The target is an EthD family reductase from Actinomycetota.

Target sequence: MSKEPQTFAKWVVIWNLPPDTDVEAWEEWYWGHHVPLAIKMPGQVKYTVSKVEHVMYGAGYYRIAEQFFPDMDTLLASINSPEGKAVADDAGEFVVDLQLLASVETDVALDN

Starting nanobody, numbered sequentially along the chain: EVQLVESGGGLVQAGGSLRLSCVASGIEEISVLMAWYRQPPGNERDWVATIFTKFTNYADSVKGRFTVSRDNAKNTLYLQMNSLEPEDTATYYCWDLYHRIWGQGTLVTVSS

Backbone model:
């Protein structure tokens, strides 16, 4: 049975906090205000956020957010939607070193 | 039909300034992600700057000299180019990732 691997489009957002940020207040805003806005972005099928615990090598970042979409067209429409613009505007003054990536993700089967 | 039209190119002496415009038509609002590219004579098209909502990023070769901005009410993307150098000579294109369209380009020639 020959099938193409399942693929998704993934929006990846990586950032640092501005200097002198009150981290506890930032996290309260993030979970209480920002994440609820991001949940409303249309077309996503999975949404994960992570906090960087250790920088093992290279540039350091504070958090990573990942949003998964069925395809790139759906991803691009989502970030260009009113909801996507609202999320970006909400983040504006609260993040620095922003990295924005749109990628194609393929599940790789593991030997289990 | 979505179209992008660049303008503002021309001949300028080294050290001079130009402001490029990219006007979008056929849409209610320009896309959240817009970019400028340039193609030097006889070379490949190179990335210059990206604007995502109000977040901006620049190629190292233009950082500090060029500023990308947008006016959503006018459906216009701008590139302010200061301290121009002969190696900035190129045809400049605006790019709309969501609609996957390029403008026709505007030629900038920087003389010694």
């Amino acid at each position: 049975m020959s099938k193409e691997p399942q693929t998704f489009a993934k929006w990846v957002v990586i950032w640092n906090l501005p200097p002198d940020t009150d981290v506890e207040a930032w996290e309260e805003w993030y979970w209480g205000h920002h994440v609820p806005l991001a949940i409303k972005m249309p077309g996503q099928v999975k949404y994960t956020v992570s906090k960087v615990e250790h920088v093992m090598y290279g540039a350091g970042y504070y958090r990573i957010a990942e949003q998964f979409f069925p395809d790139m067209d759906t991803l691009l429409a989502s970030i260009n939607s009113p909801e996507g613009k609202a999320v970006a505007d909400d983040a504006g003054e609260f993040v620095v070193d922003l990295q924005l990536l749109a990628s194609v993700e393929t599940d790789v089967a593991l030997d289990n | 039909e979505v179209q992008l039209v660049e303008s503002g190119g021309g001949l300028v002496q080294a050290g001079g300034s130009l402001r490029l415009s990219c006007v979008a038509s056929g849409i209610e609002e320009i896309s959240v992600l817009m970019a400028w590219y340039r193609q030097p004579p006889g070379n490949e098209r190179d990335w210059v700057a990206t604007i995502f909502t109000k977040f901006t990023n620049y190629a190292d070769s233009v950082k500090g000299r060029f500023t990308v901005s947008r006016d959503n009410a006018k459906n216009t993307l701008y590139l302010q180019m200061n301290s121009l150098e002969p190696e900035d000579t190129a045809t400049y294109y605006c790019w709309d990732l969501y609609h996957r369209i390029w403008g026709q380009g505007t030629l900038v020639t920087v003389s010694s």

All structures and changes in binding described here were computed, and none was checked by experiment.

## Mutant 1: V32I and R100M

With V32I in CDR1 and R100M in CDR3, predicted affinity fell far below that of the starting design. V32 had packed against the target's I79, N80 and K85, and R100 had formed a salt bridge with target D73. The substitutions added bulk at one site and removed charge at the other, but no reliable complex emerged to show which mattered.

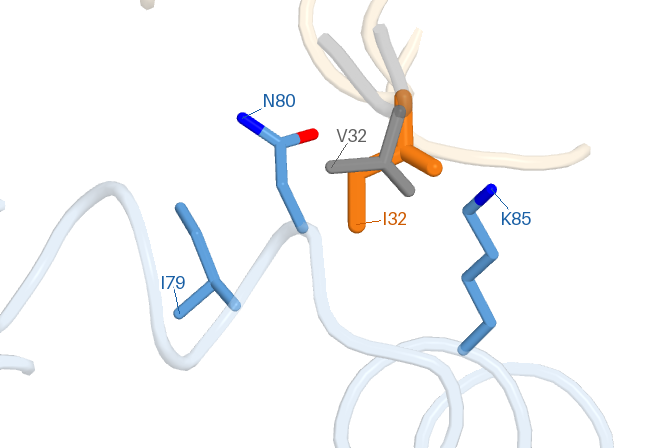
V32I beside target I79, N80 and K85, with the old side chain gray, the new one orange and target residues blue. The close-ups each come from a single predicted structure, whose polar contacts are dashed; the text counts only contacts that most of the models share.

## Mutant 2: I30D and F55G

I30D in CDR1 and F55G in CDR2 left predicted affinity about level. Glycine gave up the ring's packing on target A88, G92, V95 and L98, and the binder's E29 lost its salt bridge to target K85. New hydrogen bonds may have compensated: D30 made backbone bonds with target N80 and K85, and binder T53 reached target D89. The starting design was kept.

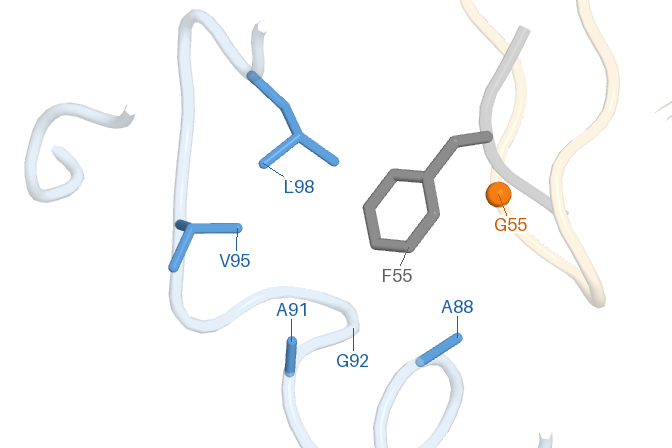
F55G with target A88, A91, G92, V95 and L98.

## Mutant 3: S31N and L97F

S31N in CDR1 combined with L97F in CDR3 came out far behind in the prediction. S31 had only grazed target N80, while L97 had rested on target L76. Both side chains grew, but the mutant's placement was too uncertain to blame either.

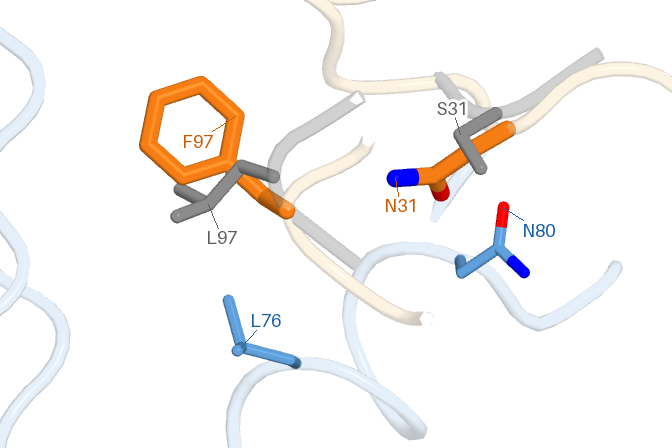
S31N and L97F near target L76 and N80.

## Mutant 4: T53N

For T53N in CDR2, the predicted effect was positive. Asparagine kept threonine's packing on target A88 and added a hydrogen bond to target D89. Its amide reaches farther than threonine's hydroxyl, which probably suited the acidic side chain on this helix. This became the best design so far.

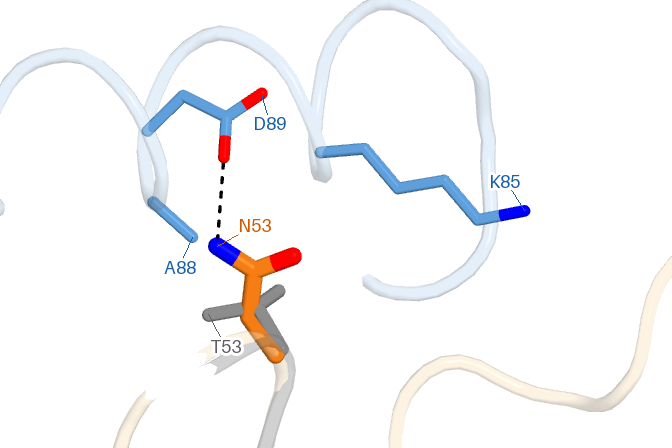
T53N beside target K85, A88 and D89.

## Mutant 5: V32Y

V32Y lowered predicted affinity sharply. Valine had sat against target I79, N80 and K85, with a backbone hydrogen bond to N80, whereas the tyrosine mutant found no dependable binding position. A large ring may not fit where CDR1 lies so close to the target.

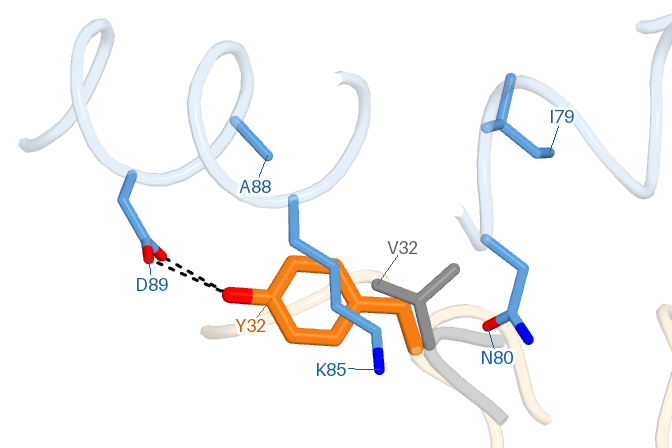
V32Y among target I79, N80, K85, A88 and D89.

## Mutant 6: L97K and R100Y

The CDR3 pair L97K and R100Y had a strongly negative predicted effect. It put a charge where leucine had touched the target's hydrophobic L76 and removed the charge that had paired with target D73. Either could have hurt, and the complex was too uncertain to tell.

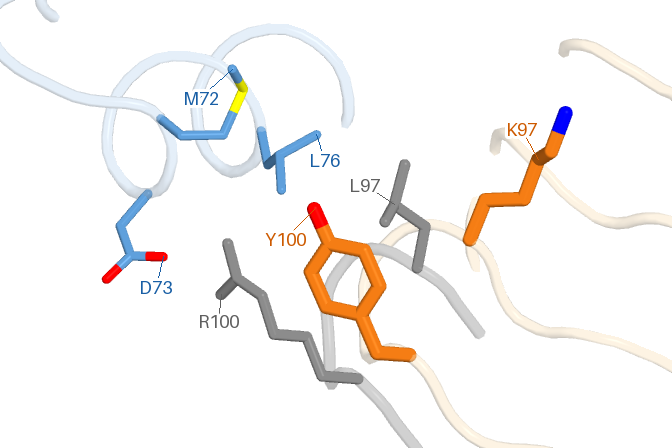
L97K and R100Y near target M72, D73 and L76.

## Mutant 7: E29L and F55L

When E29L in CDR1 was paired with F55L, predicted affinity fell steeply. Leucine could not reproduce E29's salt bridge to target K85, and offered less surface than F55 for target G92, V95 and L98. No credible complex was obtained. Mutant 2 had lost both interactions at little cost, though it had gained others.

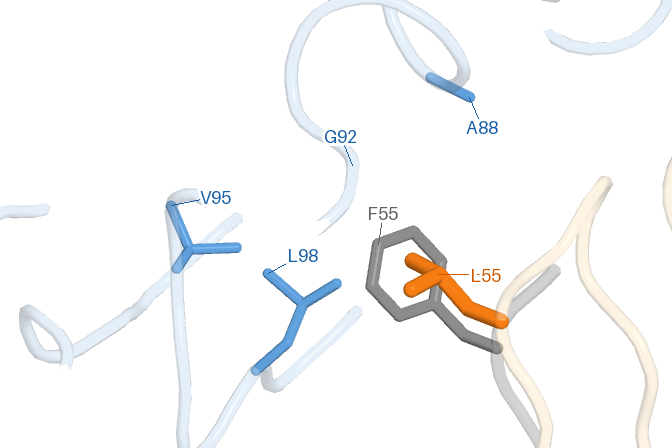
F55L beside target A88, G92, V95 and L98.

## Mutant 8: F52S and K54R

F52S with K54R, both in CDR2, finished far behind in the prediction, without a well-defined binding position. F52 had packed on target A88 and the strand residues W11 and L100, while K54 had scarcely met target D89. Losing the ring seemed the likelier cause, although the pair did not isolate it.

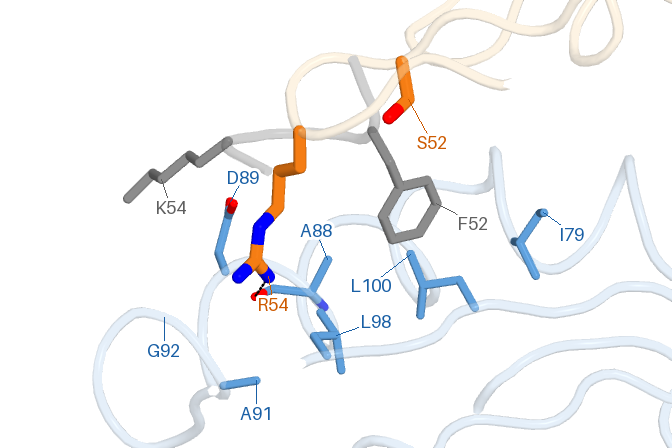
F52S and K54R with target I79, A88, D89, A91, G92, L98 and L100.

## Mutant 9: F55I

On its own, F55I had a negative predicted effect. Phenylalanine had covered G92, V95 and L98 in the target's loops, but isoleucine reached only L98. Hydrophobicity alone was apparently not enough, and nothing replaced the lost packing as the new hydrogen bonds may have done in mutant 2.

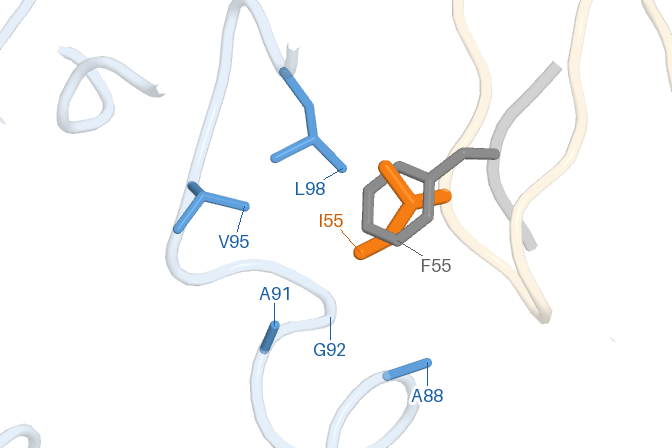
F55I facing target A88, A91, G92, V95 and L98.

## Mutant 10: Y98S and R100G

Predicted affinity dropped heavily with Y98S and R100G in CDR3. The binder's Y98 had lain on target L76, A77 and N80, and R100 had paired with D73 on the same helix. Shortening both probably left the loop little to grip, and the model could not place the binder reliably.

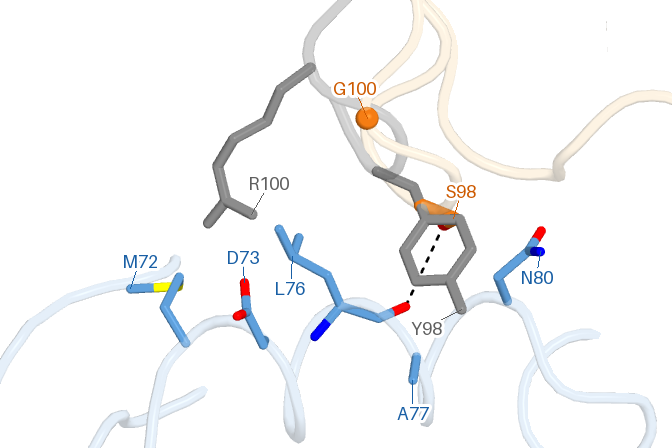
Y98S and R100G near target M72, D73, L76, A77 and N80.

## Mutant 11: F52S and F55I

Together, F52S and F55I had a large negative predicted effect. They removed both CDR2 rings, one from target W11, A88 and L100 and the other from target G92, V95 and L98, leaving no trustworthy complex. F55I alone had cost less, which pointed to an added penalty from serine.

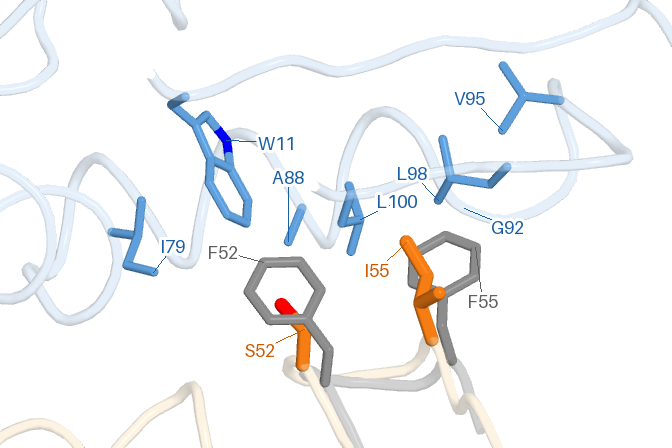
F52S and F55I with target W11, I79, A88, G92, V95, L98 and L100.

## Mutant 12: F52I

F52I came out far behind in the prediction. Although isoleucine is hydrophobic, the mutant had no clear binding position. As the serine mutants had hinted, the surface formed by target W11, A88 and L100 seemed to need the reach and flat face of an aromatic ring.

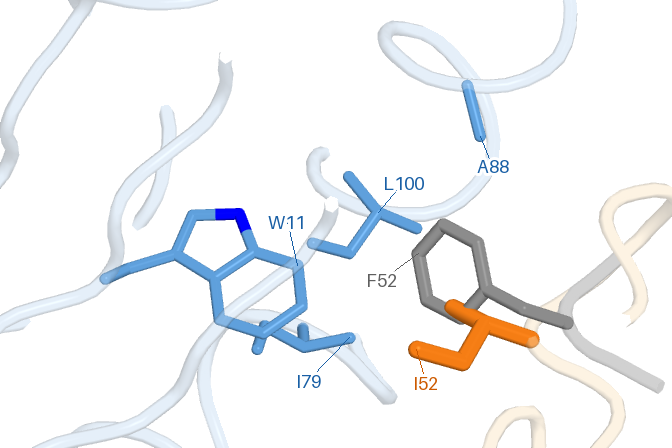
F52I beside target W11, I79, A88 and L100.

## Mutant 13: F52Y and Y98M

With F52Y and Y98M, predicted affinity rose. Y52 retained the ring's contacts and added target L98. The binder's flexible M98 still touched target L76 and N80 but exchanged A77 for I79.

Elsewhere, binder S31 gained a hydrogen bond to target N80 and F55 gained packing on target A91, while V32 stopped packing on target I79 and N80, and L97 eased off target L76. Better hydrophobic fit was a plausible explanation, but neither substitution could be credited alone. Both joined T53N in the best design so far.

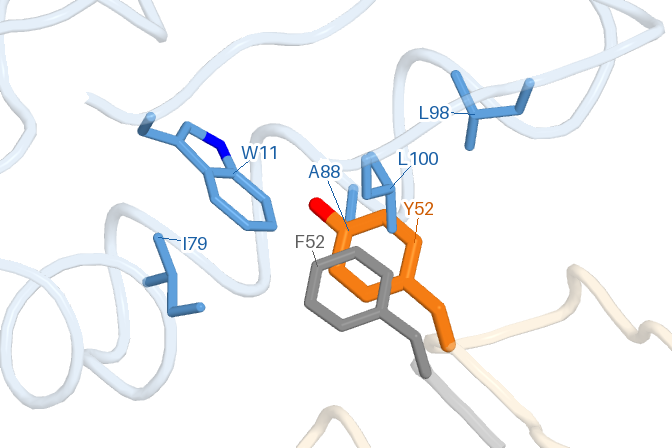
F52Y with target W11, I79, A88, L98 and L100.

## Mutant 14: R100Q

R100Q made no appreciable difference to predicted affinity. Glutamine lost the salt bridge to target D73 and made no lasting contact, and binder M98 slipped off target L76. The bridge therefore seemed dispensable here, suggesting that its loss alone did not explain mutants 1, 6 and 10. Arginine was retained.

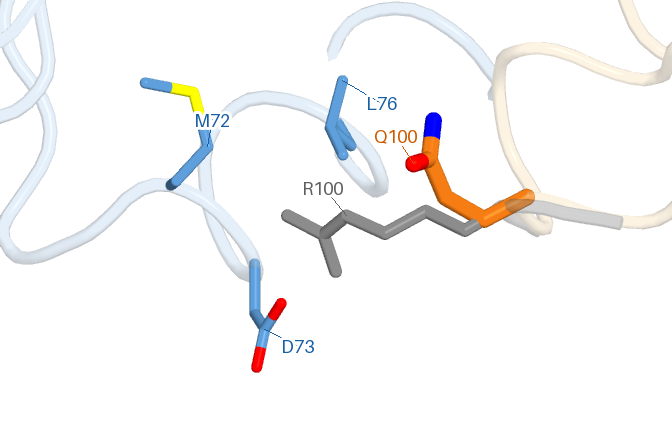
R100Q near target M72, D73 and L76.

## Mutant 15: N53H

N53H came out behind in the prediction. In the best design so far, N53 packed on target A88 but no longer held a steady bond to D89. Histidine touched both and hydrogen-bonded to D89, so the contacts did not explain the decline.

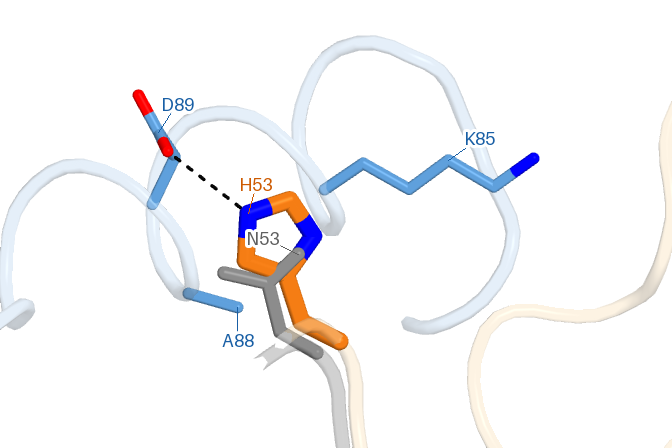
N53H beside target K85, A88 and D89.

## Mutant 16: L97W

The predicted effect of L97W was positive. Tryptophan, like the leucine it replaced, only brushed target L76, but binder R100 now packed on that residue. The larger ring may have helped indirectly by shaping CDR3. L97W was carried into the best design so far.

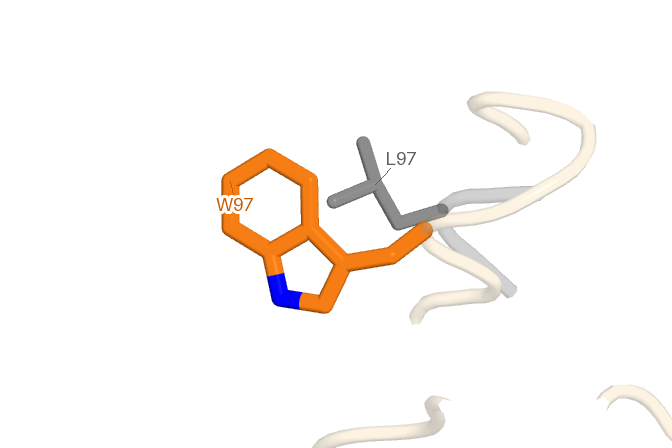
L97W, with no target residue close enough to be drawn.

## Mutant 17: V32Y

In this new background, V32Y again made predicted affinity fall sharply. Tyrosine kept valine's packing on target K85 and added A88, but the backbone hydrogen bond to target N80 disappeared. The ring may have pushed CDR1 out of position.

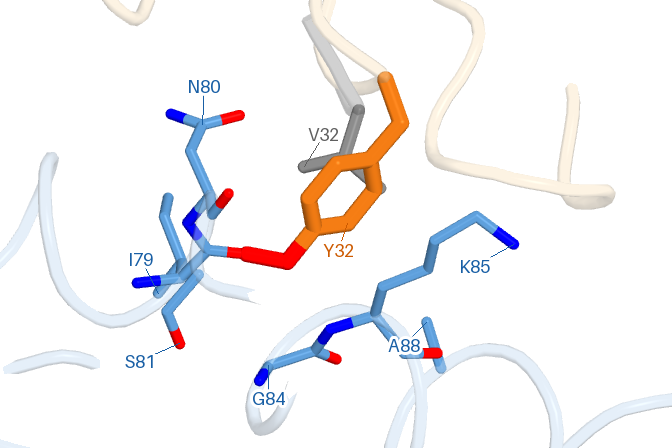
V32Y among target I79, N80, S81, G84, K85 and A88.

## Mutant 18: S31A and V32D

S31A with V32D ended far behind in the prediction. Position 31 still barely met target N80, and D32 kept valine's backbone bond to N80 and packing on target K85. Although binder N53 regained its bond to target D89, Y52 lost target L98, and M98 lost target L76 and I79. A charge so near the interface may have disturbed this packing, but V32D was not tested alone.

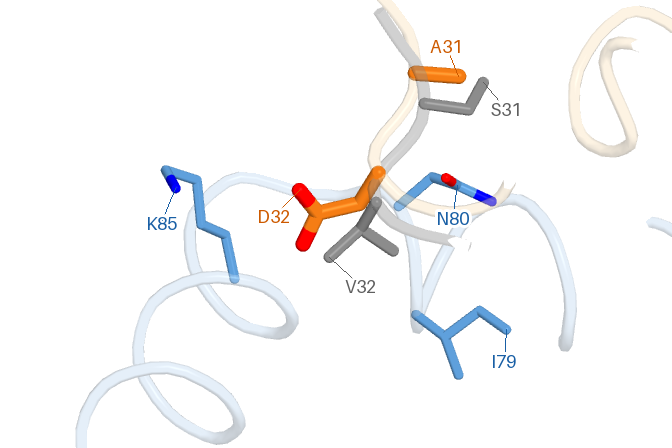
S31A and V32D near target I79, N80 and K85.

## The final design

The best design overall was mutant 16, carrying F52Y, T53N, L97W and Y98M. It came out far ahead of the starting nanobody in the prediction, with a confidently modelled interface.

Final sequence: EVQLVESGGGLVQAGGSLRLSCVASGIEEISVLMAWYRQPPGNERDWVATIYNKFTNYADSVKGRFTVSRDNAKNTLYLQMNSLEPEDTATYYCWDWMHRIWGQGTLVTVSS

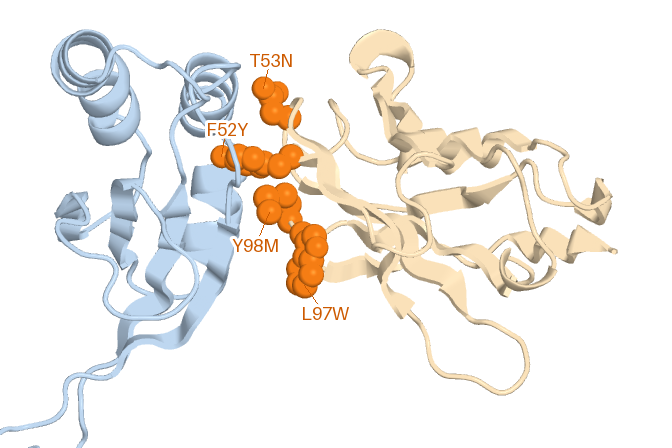
The whole final complex, with the target pale blue, the binder pale orange and side chains that differ from the start as orange spheres.

## What this target wants from a binder

The predictions favored two aromatic residues in CDR2: tyrosine or phenylalanine at 52 against target W11, A88 and L100, and phenylalanine at 55 across target A91, G92, V95 and L98. At 53, next to target A88 and D89, asparagine did better than threonine or histidine.

In CDR1, they favored a small, uncharged valine at 32, against target K85 and backbone-bonded to N80. E29 paired with K85 but was never changed alone. In CDR3, they favored tryptophan at 97, despite little direct contact, and methionine at 98 on target L76, I79 and N80, tested only alongside Y52. Position 100 accepted glutamine about as well as arginine.

The predictions argued against removing the ring at 52, putting isoleucine at 55, or shortening 98 and 100 together. Every mutant that replaced V32 also fell far behind, most clearly implicating tyrosine, which was tested alone.